Nanobody design against a bacterial ESAT-6-like protein

Target, a bacterial ESAT-6-like protein or one domain of it: MNMDDVHREMLQFRAALLDFNTHLGEALNNLETQHAEIAPHWKDEARQHYDEQWTQLHEIARRYVNQESVTHVEFLNSKLDALDRYLHGG

Starting binder, a nanobody (VHH) of 123 residues: QVQLQESGGGLVQAGGSLRLSCTTSGRITRTLLYSWFRQAPGEEREFVGAIQRFSDNPDYADSVKGRFTISRDNAKNTFYLQMNSLKTEDTAVYYCAAIAYDRDYPGSPFLYWGQGTQVTVSS

Backbone model:
Amino acid sequence: MNMDDVHREMLQFRAALLDFNTHLGEALNNLETQHAEIAPHWKDEARQHYDEQWTQLHEIARRYVNQESVTHVEFLNSKLDALDRYLHGG
Amino acid sequence: QVQLQESGGGLVQAGGSLRLSCTTSGRITRTLLYSWFRQAPGEEREFVGAIQRFSDNPDYADSVKGRFTISRDNAKNTFYLQMNSLKTEDTAVYYCAAIAYDRDYPGSPFLYWGQGTQVTVSS
């Protein structure tokens, strides 16, 4: 695999990552809405366990969507810019 | 072409307030994530806060939680960072960022950055 092939595959990976992050964000918004709609109607010990699991999932997913996804894409952009300069010279 | 433009930076006394604005250009057709980062000299860029397009559930760095608020005005293509109870350690260049679609490239979103605006908090 040469550097032109690496560059093409990294571009494809970045596109896939942005698409994944977009769909994950939309799905998370959906789950937040549905969680809020269920909360007033479910009041037992199983609900407490569900809330604990929801809190853990929600915090991890929201942090990824809002924060880490931007950092990951910026890292890829930085590496793609460097590779592009290498392939096309200075 | 500049897709994002910050404004509202400046000099403010510790304990004061400042509101930053980020305006998206007409080339941006759909913004999915609105975010703010900051960078002090000699430091790495630091996450400040973000909110998704259709969420009422913003996320903030621990260092600013309770003091900073993100909001958006979709009609004006603008989002904001309200900064209250400012501290000298909040001094940095503040950048807005967005994951969004460009009118000419509707198949995939991209990450866009503004040029940055300086915020200086004096004691």

All structures and binding effects described here are computed, and none is measured. Residues are numbered sequentially along each chain, not by an antibody scheme.

The site lies on the target's helices. At the start, the binder's CDR1 rests against target Thr22 and Asn66, its CDR2 meets target Gly25, Glu32, Arg62, Val65 and Asn66, and its CDR3 covers target Leu18, Val70, Val73 and Glu74. Framework residues Phe37, Phe47 and Trp113 lie along target Gln67, Val70 and Glu74. Each round makes a mutation in the parent, meaning the best design so far.

1. Computationally, the binder carrying S55E binds less favorably than the parent. Ser55 in CDR2 only grazes target Asn29, Glu32 and Arg62, and with glutamate there the complex cannot be placed reliably. Repulsion from target Glu32 is a plausible cause, though there are no dependable contacts to confirm it. The starting design remains the parent.

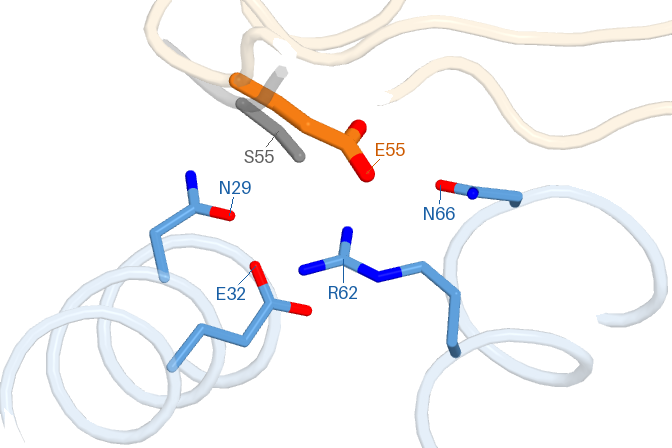
S55E near target Asn29, Glu32, Arg62 and Asn66, with the old side chain gray, the new one orange and target residues blue. Each close-up shows one of several predicted models, with close polar atoms joined by dashes; some don't hold up in repeat predictions, and the text doesn't count them.

2. Relative to the parent, F110D is predicted to favor complex formation. Phe110 in CDR3 hardly reaches target Leu18, whereas aspartate forms a salt bridge with target Arg14. Elsewhere, binder Asn57 gains a backbone hydrogen bond with target Asn66, while binder Pro109 and Trp113 lose their packing against target Leu18 and Val70, respectively. Trading an underused ring for a charge pair appears to outweigh those losses. F110D is carried forward.

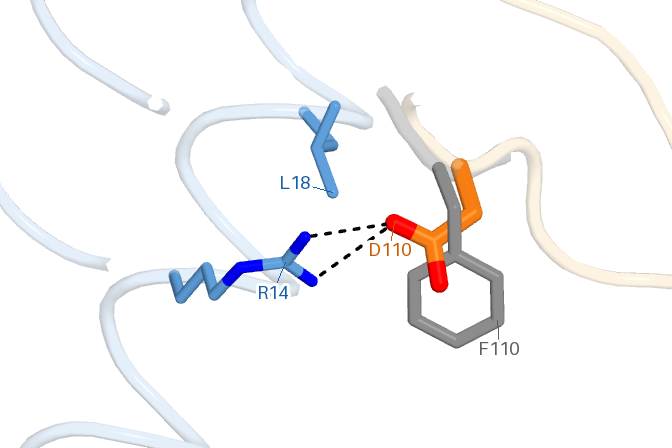
F110D beside target Arg14 and Leu18.

3. After D110Y, the predicted affinity is much lower. Tyrosine lies against target Arg14 and hydrogen-bonds to it, and binder Phe47 gains contact with target Asn66, but the salt bridge is gone. A neutral hydroxyl seems a poor substitute for a carboxylate beside this arginine. Asp110 stays.

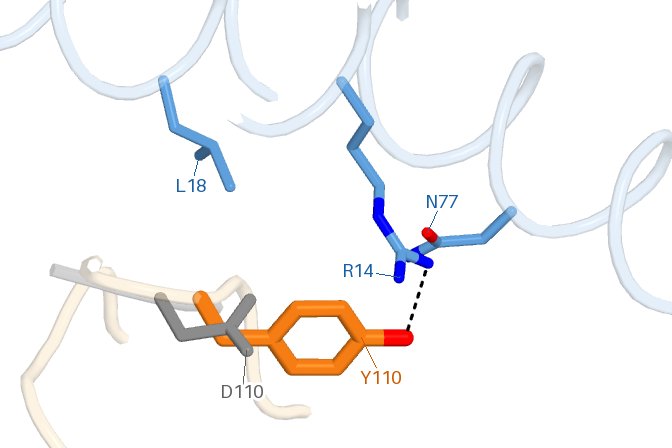
D110Y with target Arg14, Leu18 and Asn77.

4. The Q52S variant shows reduced binding in the model. Gln52 in CDR2 rests on target Gly25 and hydrogen-bonds to its backbone and to target Arg62, while serine only brushes that arginine. Binder Asn57 also loses interactions with target Glu32, Arg62 and Asn66. Serine is probably too short to span the gap and steady the loop, and the parent keeps Gln52.

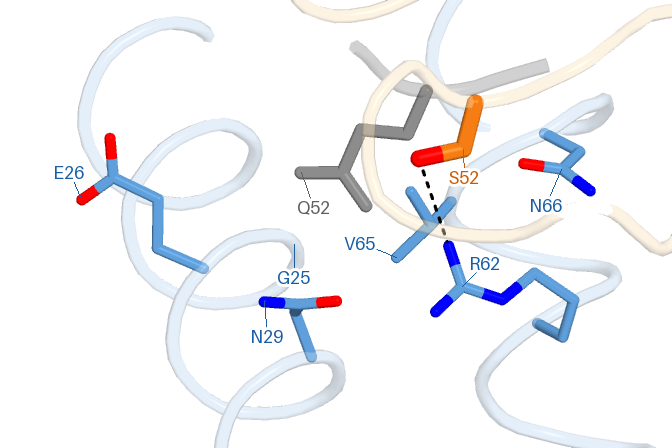
Q52S among target Gly25, Asn29, Arg62, Val65 and Asn66.

5. Introducing L111Y is expected to lower binding sharply. Leu111 in CDR3 fits against target Val70, Val73 and Glu74. Tyrosine keeps the valines but exchanges Glu74 for target Leu18, and over in CDR2, Gln52 and Asn57 lose contacts around target Gly25 and Arg62. Those distant losses suggest that the larger ring shifts how the whole binder sits. Leu111 stays.

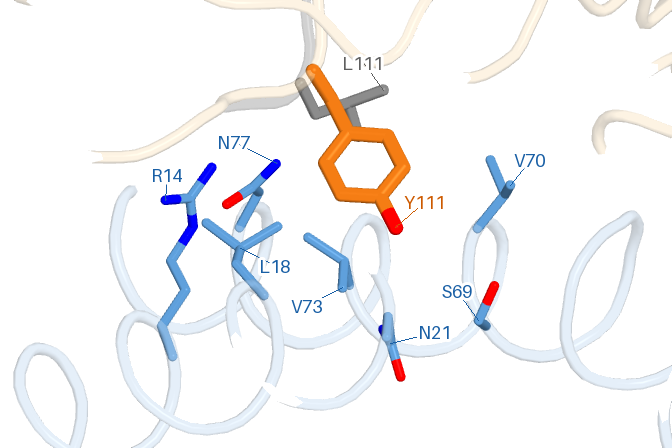
L111Y with target Leu18, Val70, Val73 and neighboring residues.

6. D110L likely disfavors complex formation, according to the prediction. Leucine gives up the salt bridge to target Arg14 for a glancing contact with target Leu18. Binder Trp113 regains target Val70, but binder Asn57 loses interactions with target Arg62 and Asn66. Phenylalanine, tyrosine and leucine all trail aspartate, which points to charge as the useful property here. The parent is unchanged.

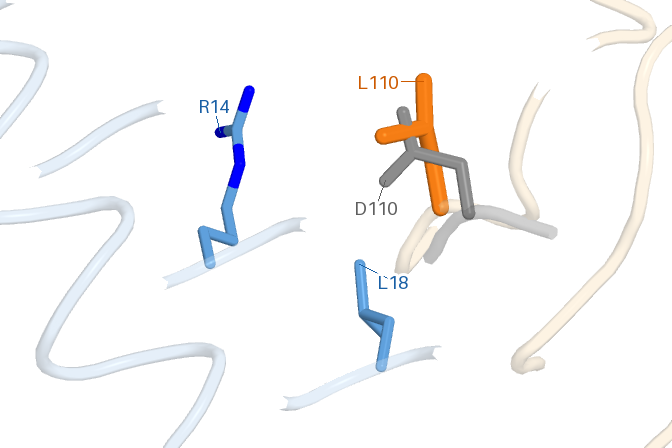
D110L beside target Arg14 and Leu18.

7. Computationally, the binder carrying I99G binds far less favorably than the parent. Ile99 in CDR3 makes only marginal contact with target Leu18 and Thr22, yet the glycine variant has no reliable bound arrangement. Such light contacts do not explain so large a loss. Isoleucine may support the shape of the loop, which glycine would loosen, and it is retained.

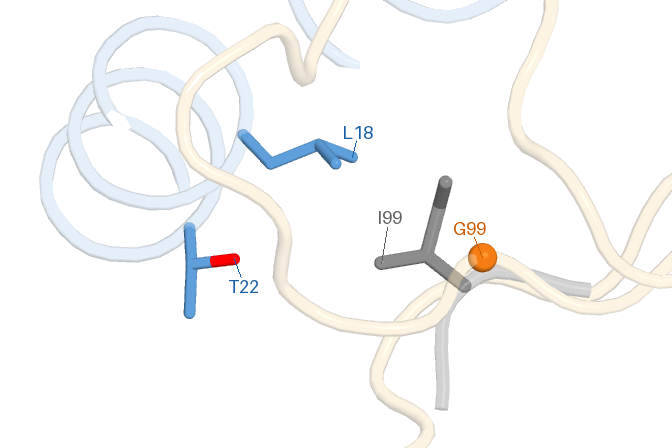
I99G laid onto the parent's pose, with target Leu18 and Thr22.

8. Relative to the parent, S55G seems to disfavor the modelled complex. Serine's faint contacts with target Asn29, Glu32 and Arg62 give way to no consistent contact, and binder Gln52 and Asn57 stop packing against target Gly25 and Arg62, respectively. Extra backbone freedom may unsettle CDR2. The mutation is dropped.

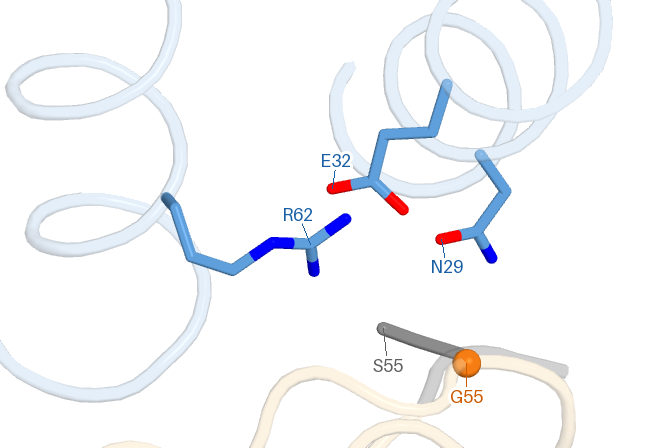
S55G near target Asn29, Glu32 and Arg62.

9. After S55F, the computed affinity is lower. Phenylalanine settles against target Asn29, which serine only skims, but binder Gln52 loses its packing with target Gly25 and binder Asn57 loses its hydrogen bond to target Glu32. A bulky nonpolar group in this polar patch appears to cost its neighbors more than it adds. Ser55 stays.

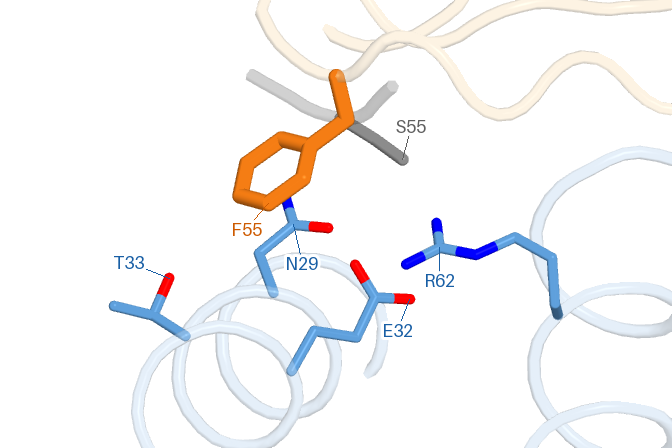
S55F with target Asn29, Glu32, Thr33 and Arg62.

10. The S55L variant shows reduced predicted binding. Leucine also leans on target Asn29, and binder Trp113 picks up target Val70. However, binder Gln52 loses its packing with target Gly25 and its hydrogen bond to target Arg62, and the backbone hydrogen bond between binder Asn57 and target Asn66 disappears. Nonpolar bulk again seems to disturb the loop's polar contacts, and the parent stands.

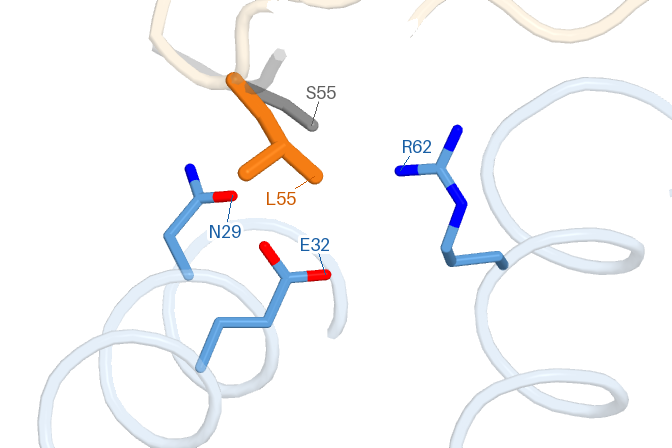
S55L near target Asn29, Glu32 and Arg62.

11. Introducing S55Q is expected to leave binding about the same. Glutamine reaches further than serine, lying against target Arg62 and hydrogen-bonding to target Asn66. Binder Gln52 and the backbone of binder Arg53 gain hydrogen bonds to target Asn29, and binder Trp113 meets target Val70. In exchange, binder Asn57 loses interactions with target Glu32, Arg62 and Asn66. A neutral polar residue apparently rearranges the network without net benefit, so Ser55 is kept.

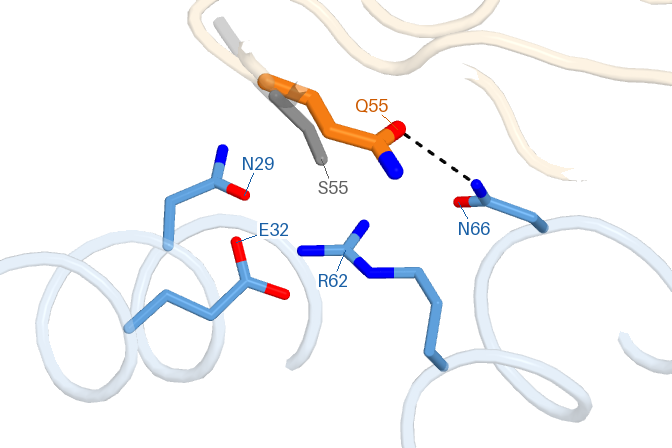
S55Q with target Asn29, Glu32, Arg62 and Asn66.

12. P109Q likely leaves complex formation about unchanged in the model. Pro109 in CDR3 sits at the edge of contact with target Leu18 and Thr22, while glutamine packs against the former and hydrogen-bonds to the latter. Binder Asp110 adds a hydrogen bond to target Asn77, but binder Asn57 loses interactions with target Arg62 and Asn66. The gains in CDR3 may be offset in CDR2, and the mutation is not adopted.

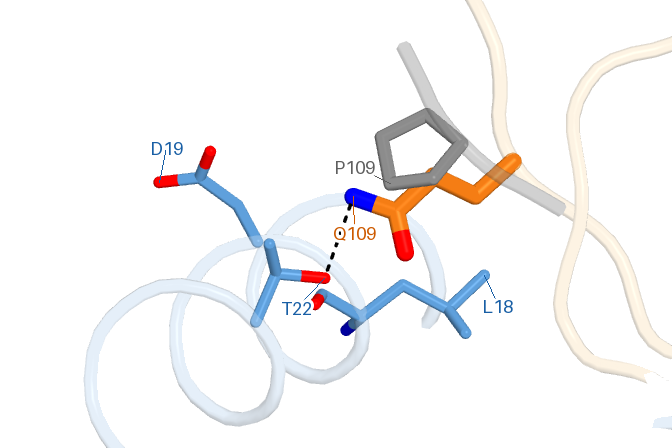
P109Q beside target Leu18, Asp19 and Thr22.

13. Computationally, the binder carrying L32N binds more favorably than the parent. Leucine and asparagine at this CDR1 position both rest on target Thr22. The contact changes are in CDR3, where Tyr101 now packs against target Thr22 and Pro109 against target Leu18. The smaller, polar side chain may suit the threonine's surroundings and let CDR3 settle closer. L32N joins F110D in the parent.

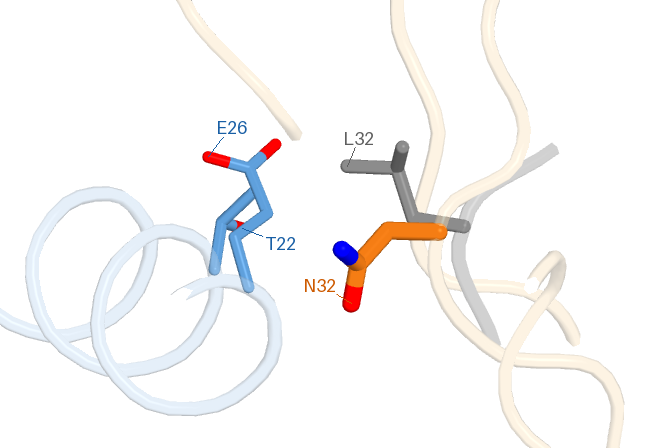
L32N with target Thr22 and Glu26.

14. Relative to the parent, Q52R is predicted to favor complex formation. In this parent, Gln52 lies against target Gly25 and Val65 and hydrogen-bonds to target Arg62. Arginine gives up that bond but extends the packing to target Leu28, hydrogen-bonds to target Asn29 and Asn66, and forms a salt bridge with target Glu32. Binder Asn32 gains a hydrogen bond to the backbone of target Thr22, binder Ser55 gains one to target Glu32, and binder Asp59 packs against target Arg62. Length and positive charge probably both help, consistent with the loss on shortening to serine. Q52R is carried forward.

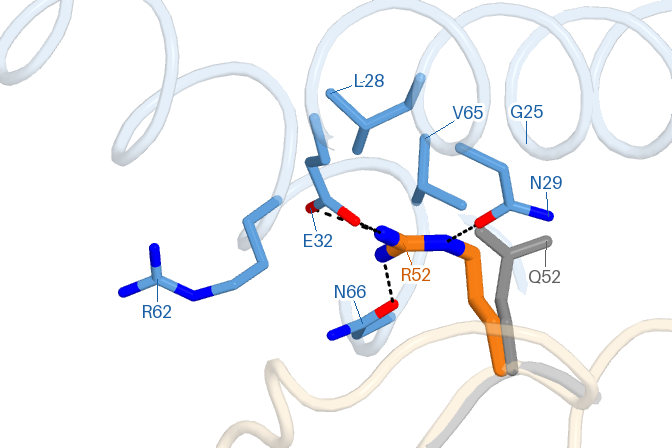
Q52R among target Gly25, Leu28, Asn29, Glu32, Arg62, Val65 and Asn66.

15. After D59E, the predicted affinity is about the same. Asp59 in CDR2 pairs with target Arg62, hydrogen-bonds to target Asn66 and packs against both. Glutamate extends the salt bridging and packing to target Arg63, but loses the hydrogen bond and the packing against Arg62. The exchange appears even, and Asp59 stays.

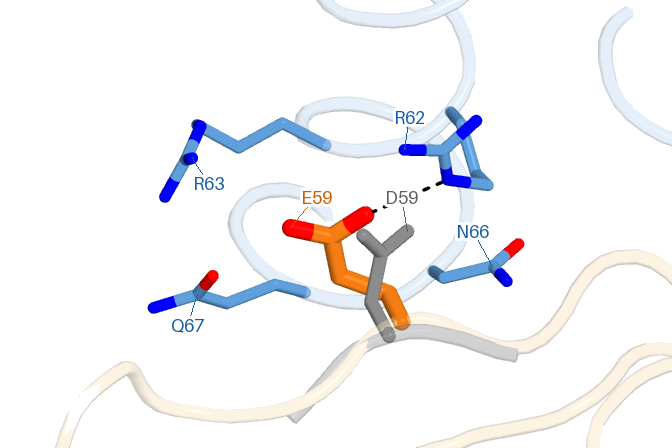
D59E with target Arg62, Arg63, Asn66 and Gln67.

16. The L33T variant shows reduced binding in the model. Leu33 in CDR1 lies against target Asn66, whereas threonine scarcely reaches target Val65 and Asn66. With no contact changes elsewhere, the shorter side chain's lost packing is the likely cause. Leu33 is retained.

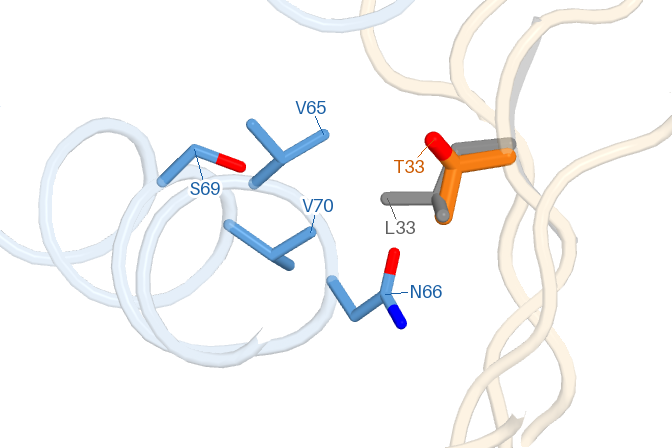
L33T near target Val65, Asn66, Ser69 and Val70.

The best design comes from round 14 and combines L32N, Q52R and F110D. It is predicted to bind far better than the starting nanobody, and its interface is modelled with confidence.

Final sequence: QVQLQESGGGLVQAGGSLRLSCTTSGRITRTNLYSWFRQAPGEEREFVGAIRRFSDNPDYADSVKGRFTISRDNAKNTFYLQMNSLKTEDTAVYYCAAIAYDRDYPGSPDLYWGQGTQVTVSS

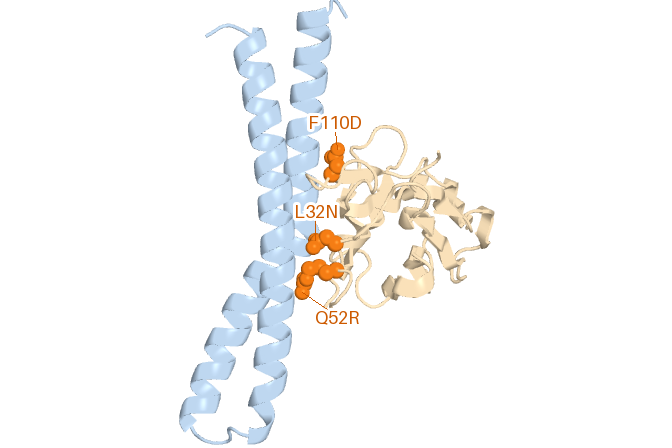
The whole final complex, with the target pale blue, the binder pale orange and the side chains that differ from the start as orange spheres.

For this target, the predictions favor complementary charges around a closely fitted nonpolar patch. Binder position 110 does best with aspartate facing target Arg14. Position 52 does best with arginine, whose stem can lie along the helices while its tip meets target Asn29, Glu32 and Asn66. Either acidic residue serves at binder position 59, opposite target Arg62.

For packing, the predictions favor leucine at binder position 111 against target Val70 and Val73, leucine at 33 against target Asn66, and asparagine over leucine at 32 beside target Thr22. Binder Ile99 is worth keeping despite its sparse contacts. Position 55 suits a neutral polar residue, serine or glutamine, and 109 accepts proline or glutamine. Binder Phe37, Phe47, Ala50, Asn57, Tyr101 and Trp113 also line the modelled interface, but their preferences are untested.

In the binder, the predictions argue against aromatic or aliphatic replacements for Asp110, tyrosine at 111, shorter side chains at 33 and 52, glycine at 55 or 99, and glutamate or nonpolar bulk at 55. A new contact at the mutated residue often comes with losses at binder positions 52 and 57, so each mutation is best judged across the whole interface.